Scientist: The surface this nanobody covers is mostly helical, and belongs to an Hpt domain protein from Bermanella.

The target sequence, possibly one domain of the protein, is: MSSIDQHQMSELKEIMEDDFQDLIDTYLRDTERKLSDIQQALDAGDSQKVGELAHSLKGASANICALPLSELCATLERQGKSNDLQSSPQILQSIQTEYQSVKTALNQL

The starting nanobody is: QVQLQESGGGLVQAGGSLRLSCAASGNIKKFYEMGWYRQAPGKEREFVAGILILGTDYADSVKGRFTISRDNAKNTVYLQMNSLKPEDTAVYYCAAEDFFKGKKYWGQGTQVTVSS

Co-folded model of the target and the binder:
């Protein structure tokens, strides 16, 4: 599965019109911060915060057509909601790796 | 600035249905995401359903039973809740979020009580 769904990206460009580039730029900047915040919440064992931040990143990633990244965030969100963070460091590492792929793809638009 | 007003809550028997409404006023843009959260007594607020810029999202616990929809002409978001369970008992909150600024707006909540 591609890091960015090109069919949905065409729909997004039509919906956003002149705001499209601002959406992408905002996503990239905010995601860097959210990934740092997720790591801090995970280090603190704050399952509720992990879930809230993962939920936010899940939605943001879906909005820019990054469906594999969004699914990884959904997994982290479920871990936060169930107060079971045993696998969360590994999921966060996968999220960071997939984010780099998404970032590369968005910069080539 | 955005104001949100929920309605449609109430008491219903298990297996029943309710439809919640959230009327939004103020400067709502197409990049605002809208949705529903809920909080049961003594528990943390949890996501229920949302309308994203593209598509919809649901909590696993409500998939197949709840449907979120939007009437853009009325700036109103609906949550159709079917096959209600006692576990769905909570105060339901409407939320709207500005994607660019991260500012989230909340309604005051509407109580849903599902009796056995």
């Amino acid at each position: 599965m591609s890091s960015i769904d090109q069919h949905q990206m065409s729909e997004l460009k039509e919906i956003m019109e002149d705001d499209f580039q601002d959406l992408i730029d905002t996503y990239l900047r905010d995601t860097e911060r959210k990934l740092s915040d997720i790591q801090q919440a995970l280090d603190a064992g704050d399952s509720q915060k992990v879930g809230e931040l993962a939920h936010s990143l899940k939605g943001a990633s879906a909005n820019i057509c990054a469906l594999p990244l969004s699914e990884l965030c959904a997994t982290l969100e479920r871990q936060g909601k169930s107060n079971d963070l045993q696998s969360s460091p590994q999921i966060l590492q996968s999220i960071q790796t997939e984010y780099q792929s998404v970032k590369t793809a968005l910069n080539q638009l | 600035q955005v104001q949100l007003q929920e309605s449609g809550g109430g008491l219903v028997q298990a297996g029943g249905s309710l439809r919640l409404s959230c009327a939004a006023s103020g400067n709502i843009k197409k990049f605002y995401e809208m949705g529903w959260y809920r909080q049961a007594p003594g528990k943390e607020r949890e996501f229920v359903a949302g309308i994203l810029i593209l598509g919809t999202d649901y909590a696993d616990s409500v998939k197949g039973r709840f449907t979120i929809s939007r009437d853009n002409a009325k700036n109103t978001v609906y949550l159709q809740m079917n096959s209600l369970k006692p576990e769905d008992t909570a105060v339901y909150y409407c939320a709207a979020e500005d994607f660019f600024k991260g500012k989230k707006y909340w309604g005051q909540g509407t109580q849903v009580t599902v009796s056995s």

How do they meet?

Colleague: All structures and binding effects here come from prediction, not measurement. Numbering runs sequentially along each chain, without an antibody scheme. In the binder's CDR2 loop, I53 rests against target L23 and N63, and L54 against target L12. In CDR3, F99 covers target L23, T26, Y27 and A60, while F100 meets target M16, D22 and L23. Binder E33 hydrogen-bonds to target N63, and binder D57 forms a salt bridge with target K58.

Scientist: What verdict would you give the binder change I53→Y?

Colleague: Unfavourable; predicted binding goes down. Besides its packing, isoleucine makes a backbone hydrogen bond with target N63. The tyrosine variant has no reliable placement, so contacts cannot explain the loss, though the larger ring may fit poorly in this setting.

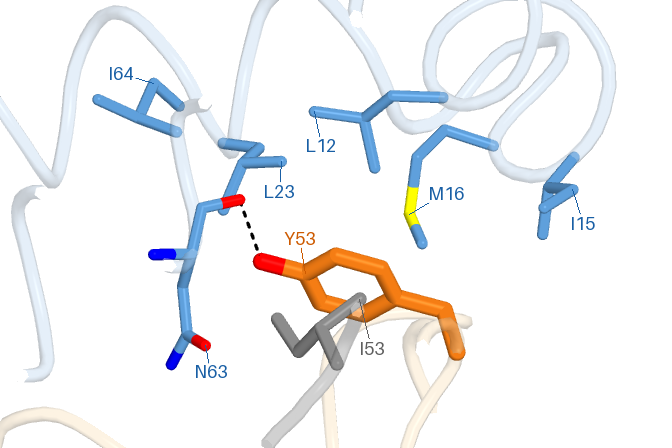
I53→Y is shown with the old side chain gray, the new one orange, and target residues including L12, M16, L23 and N63 blue. Each close-up shows one of several predicted models, with close polar atoms joined by dashes; the description keeps to bonds found in a majority of the models.

Scientist: Rate I53→P with F100→M: helps, hurts, or neutral?

Colleague: The pair hurts predicted binding, and its position on the target is uncertain. Proline constrains the backbone near target N63, while methionine replaces a ring lying against target M16, D22 and L23. Either could be responsible.

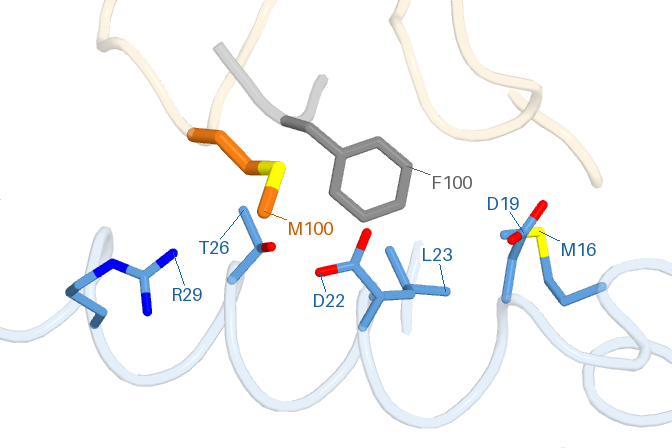
F100→M is shown with target M16, D19, D22 and L23.

Scientist: Does I53→L do anything to binding at all?

Colleague: Yes, it is predicted to weaken it, leaving no dependable bound arrangement. Leucine matches isoleucine in size but branches farther from the backbone, so shape may matter beside target L23 and N63. The starting design stays.

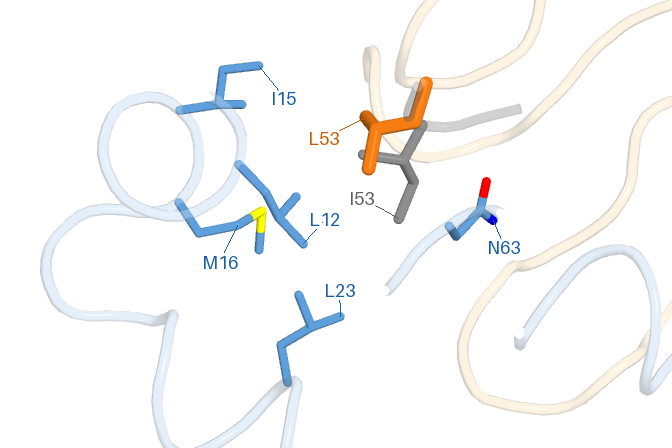
I53→L is shown with target L12, M16, L23 and N63.

Scientist: What's the binding outcome of M34→I with F100→K?

Colleague: A predicted improvement, and both changes carry forward. Lysine gives up the ring's contacts with target M16 and L23 for salt bridges to the acidic D19 and D22. Binder Y32 gains packing against target L23 and a backbone hydrogen bond to N63, while binder E33 loses its bond there. Binder position 34 has no steady target contact before or after, but could influence loop shape, so neither change gets sole credit.

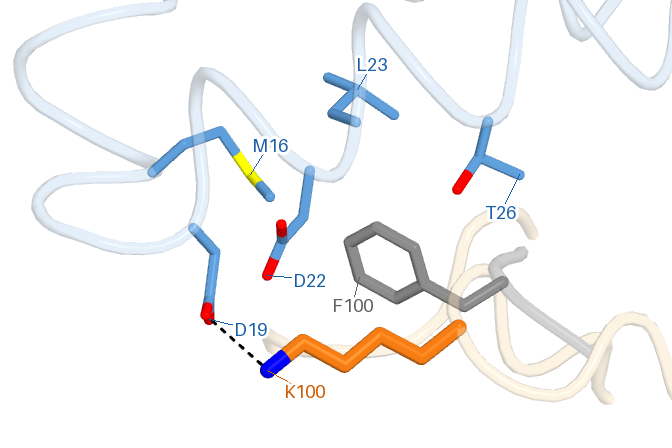
F100→K is shown with target M16, D19, D22 and L23.

Scientist: What's your verdict on Y32→A?

Colleague: Favourable; modelled binding goes up. This CDR1 residue loses its packing against target L23 and N63 but keeps the backbone hydrogen bond to N63. Removing the ring may let neighbouring loops settle more comfortably. The best design so far now carries A32, I34 and K100.

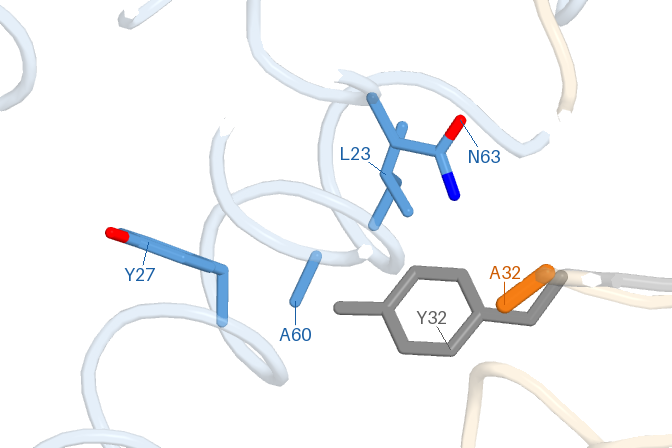
Y32→A is shown with target L23, Y27, A60 and N63.

Scientist: Does E97→L help, hurt, or come out neutral?

Colleague: Neutral in the prediction, and it isn't kept. Neither side chain at this CDR3 position steadily touches the target, which may be why removing the charge matters little.

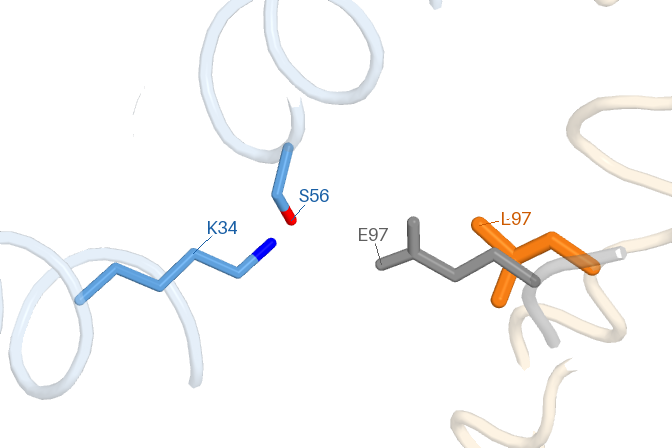
E97→L is shown with target K34 and S56.

Scientist: Does I53→K with L54→V affect binding?

Colleague: Yes, it greatly weakens predicted binding, with no trustworthy placement. Lysine brings a charge to where isoleucine meets the nonpolar target M16 and L23. Valine shortens a side chain that reaches target Q8, E11 and L12. Both are plausible costs.

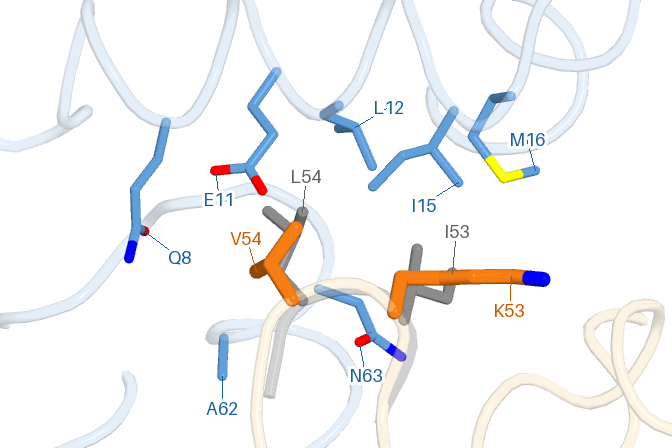
I53→K and L54→V are laid onto the earlier design's pose beside target Q8, E11, L12, M16 and N63.

Scientist: What's the outcome of L52→S?

Colleague: A large reduction in expected binding. This CDR2 leucine lies against target G59, where the lack of a side chain leaves the helix surface open. Small, polar serine probably covers it poorly, although the variant's own contacts are unresolved.

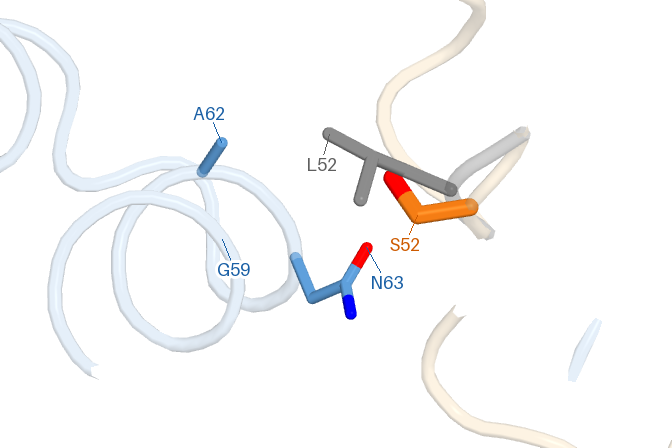
L52→S is laid onto the earlier design's pose beside target G59, A62 and N63.

Scientist: How would you judge I53→F with F99→R?

Colleague: Unfavourable; computed binding goes down. F53 keeps isoleucine's contacts and adds target L12. Binder F99, which in the best design so far lies against target M16, D19, D22 and L23, becomes an arginine that touches M16 and forms a salt bridge with D19. Lost aromatic packing may outweigh the gains, but the two effects aren't separated.

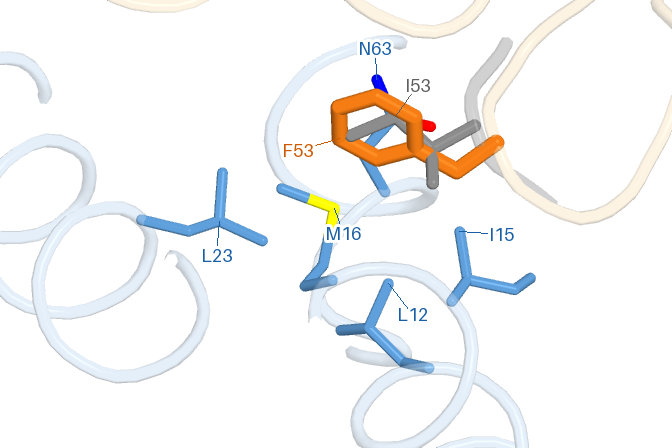
I53→F is shown with target L12, M16, L23 and N63.

Scientist: How do you rate L52→A with K100→E?

Colleague: It hurts predicted binding badly, and no clear complex emerges. Alanine offers less cover for target G59. Glutamate replaces lysine's salt bridge to target D22 with a like charge, which would probably repel. Either or both could matter.

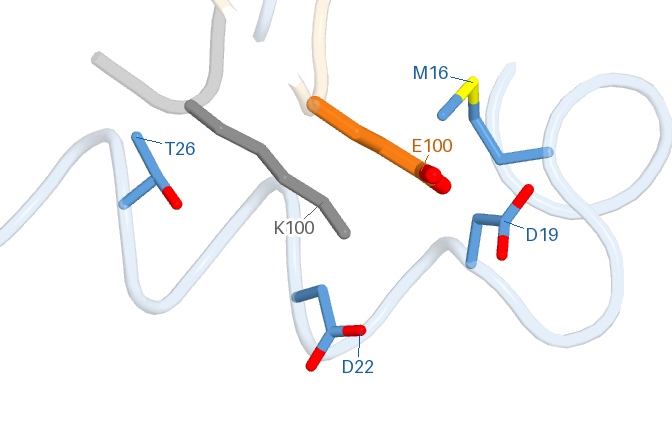
K100→E is shown with target M16, D19, D22 and T26.

Scientist: Does E33→S do anything to binding?

Colleague: Not really, it's predicted to be neutral. Glutamate only grazes target H55 in this design, and serine makes no lasting contact, so there seems little to lose. The binder keeps E33.

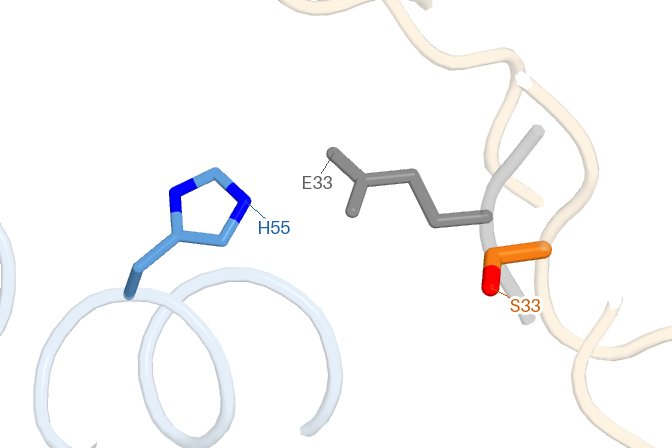
E33→S is shown with target H55.

Scientist: What's the binding outcome of I53→Y with K100→F?

Colleague: A predicted improvement, making this the best design so far. Tyrosine keeps the contacts with target M16, L23 and N63, including the backbone bond, and reaches L12 too. F100 trades the salt bridge for packing on target M16, D22 and L23. Binder L54 gains target I15, and binder F99 shifts onto target T26 and Y27.

This design differs from the first variant, where tyrosine does worse, only by binder A32 and I34. Perhaps the smaller residue at 32 makes room, since Y32 and Y53 each contact target L23 and N63.

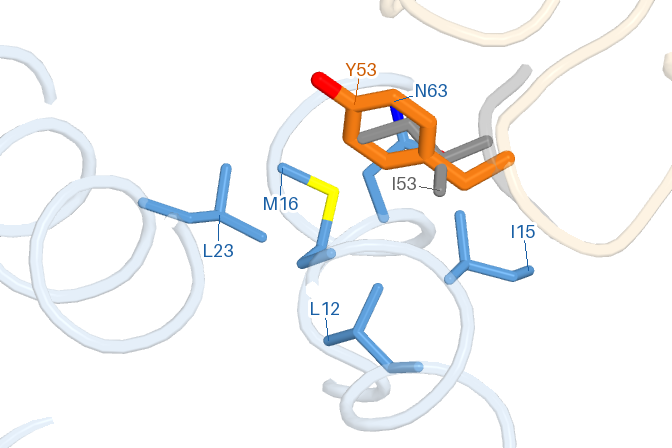
I53→Y is shown with target L12, I15, M16, L23 and N63.

Scientist: What verdict would you give A32→Y with L52→G?

Colleague: Strongly unfavourable; predicted binding drops, and the docking is uncertain. Restoring the ring where alanine needs only its backbone to bond with target N63 might crowd binder Y53. Glycine removes leucine's light touch on target G59, A62 and N63, and may loosen CDR2.

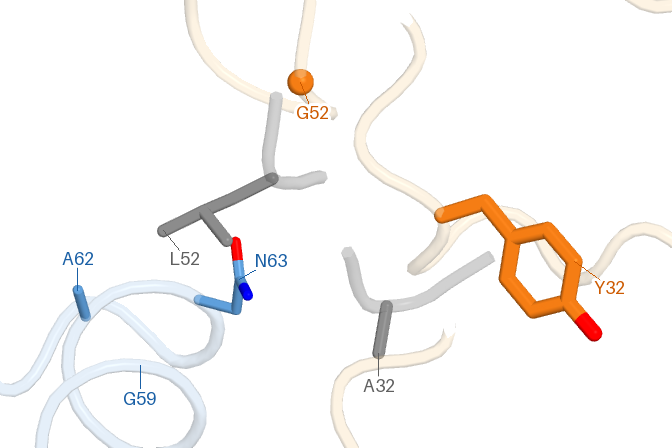
A32→Y and L52→G are shown with target G59, A62 and N63.

Scientist: Rate Y53→I with F99→W: helps, hurts, or neutral?

Colleague: Hurts, by the prediction. Isoleucine loses target L12 and M16, though it picks up I15. Tryptophan leaves target T26, Y27 and A60 for M16, D19 and D22, keeping L23, so it may be too bulky for phenylalanine's place. Binder Y37 also loses its hydrogen bond to target H55.

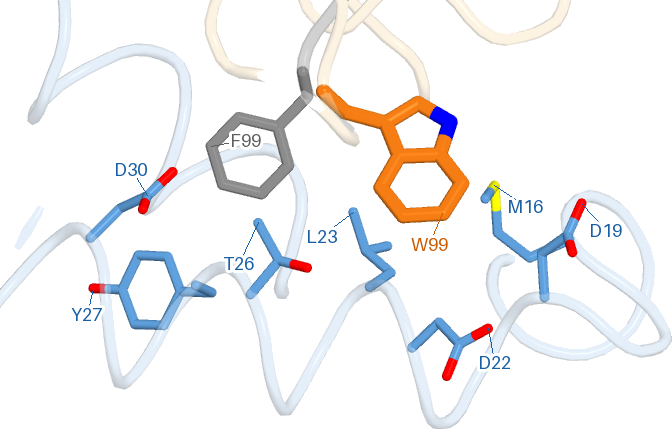
F99→W is shown with target M16, D19, D22, L23, T26 and Y27.

Scientist: Does E33→D with E97→T make any difference?

Colleague: Yes, it sharply weakens modelled binding, with no settled placement. In the best design so far, binder E33 hydrogen-bonds to target H55, and binder E97 brushes target S56. Aspartate may be too short for that bond, and threonine may reshape CDR3, but these modest contacts don't fully explain so large a loss.

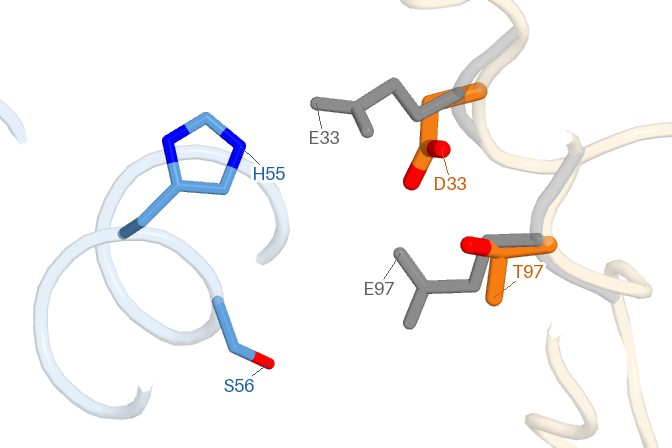
E33→D and E97→T are laid onto the earlier design's pose beside target H55 and S56.

Scientist: What's the outcome of Y53→I alone?

Colleague: A large reduction in predicted binding. Isoleucine retains target M16, L23 and N63 and the backbone bond, but misses L12. A new hydrogen bond from binder E97 to target S56 doesn't compensate. This isolates tyrosine's value in this design, plausibly through its longer reach across the nonpolar patch.

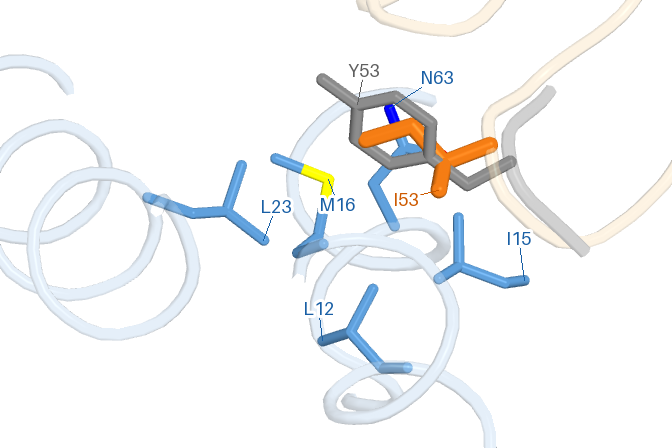
Y53→I is shown with target L12, M16, L23 and N63.

Scientist: What's your verdict on L52→Y with F99→L?

Colleague: Very unfavourable; expected binding falls steeply, and the binder can't be placed reliably. Tyrosine may be too large beside target G59, A62 and N63, while leucine lacks the flat ring that spans target L23, T26, Y27 and A60.

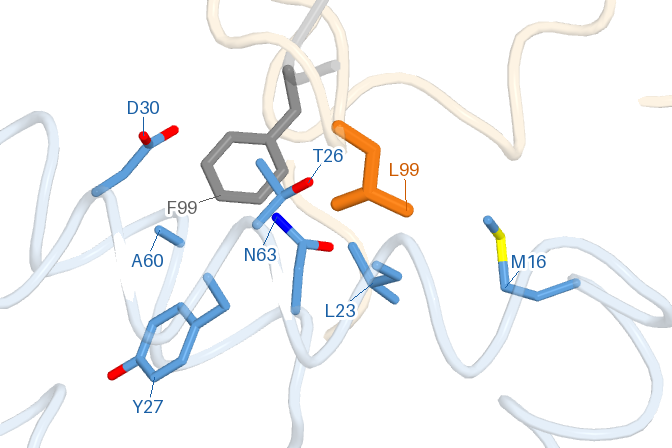
F99→L is shown with target L23, T26, Y27 and A60.

Scientist: How would you rate F99→R with F100→L?

Colleague: It hurts predicted binding severely. Both CDR3 rings around target L23 disappear, and a charge replaces the one against target Y27 and A60. Lost nonpolar packing is a likely cause, though the new contacts are unclear.

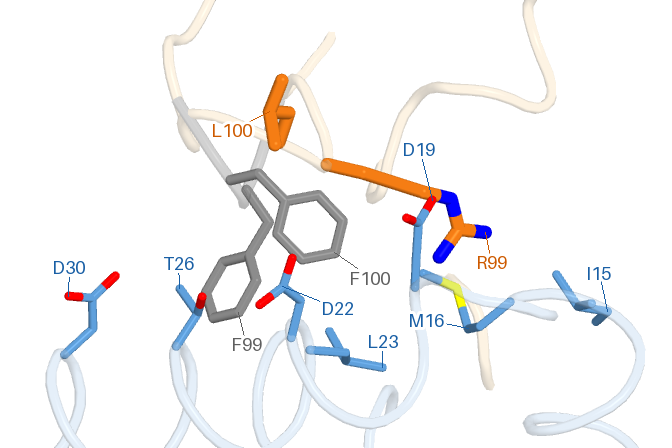
F99→R and F100→L are laid onto the earlier design's pose beside target M16, D22, L23 and T26.

Scientist: Does Y53→L do anything to binding?

Colleague: Yes, it is predicted to weaken it greatly. Like isoleucine, leucine holds target M16, L23 and N63 and keeps the backbone bond, yet falls short of L12. Being hydrophobic is apparently not enough here.

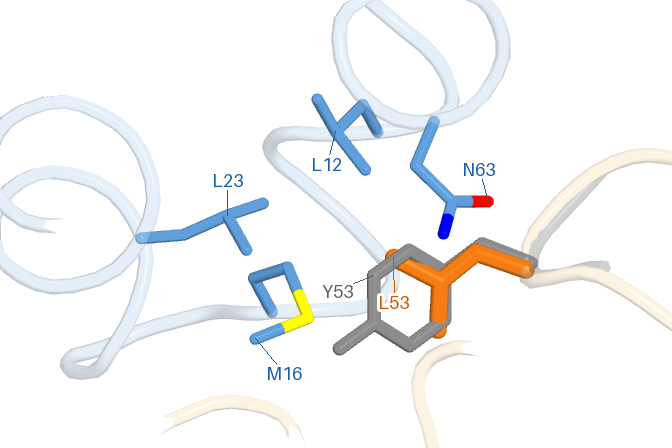
Y53→L is shown with target L12, M16, L23 and N63.

Scientist: Which design is best overall?

Colleague: The one carrying Y32→A, M34→I and I53→Y, with F100 restored. Its predicted binding is far better than the starting design's, and its interface is modelled with confidence.

Its sequence is: QVQLQESGGGLVQAGGSLRLSCAASGNIKKFAEIGWYRQAPGKEREFVAGILYLGTDYADSVKGRFTISRDNAKNTVYLQMNSLKPEDTAVYYCAAEDFFKGKKYWGQGTQVTVSS

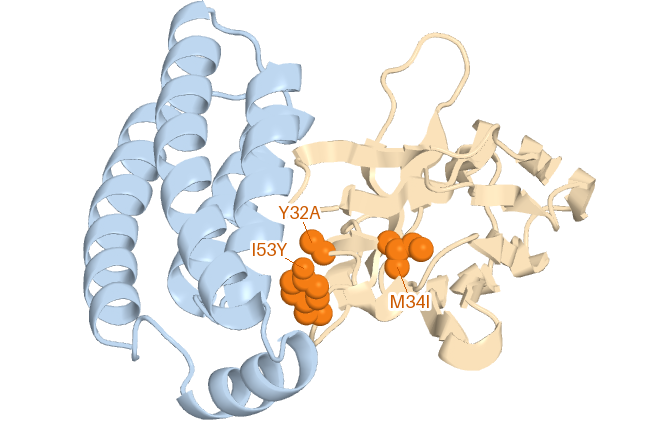
The final complex shows the target in pale blue and the binder in pale orange, with side chains that differ from the start as orange spheres.

Scientist: What does this target want from a binder?

Colleague: The predictions favour aromatic cover around target L23. That means binder Y53 reaching target L12 and M16, binder F99 against target T26, Y27 and A60, and binder F100 beside target M16 and D22. Lysine at 100 can instead pair with the target's aspartates. Tyrosine at 53 is favoured alongside binder A32 and I34, but not in the starting design.

They also favour keeping binder leucines 52 and 54, and the backbone hydrogen bonds from 32 and 53 to target N63. Around these, binder E33, Y37 and F47 meet target H55, and binder D57 pairs with target K58, although of those four only E33 is varied.

They disfavour shrinking L52 or replacing Y53 with an aliphatic residue. Lysine or proline at 53, glutamate at 100 and replacements for F99 also look best avoided, though that evidence comes only from paired changes.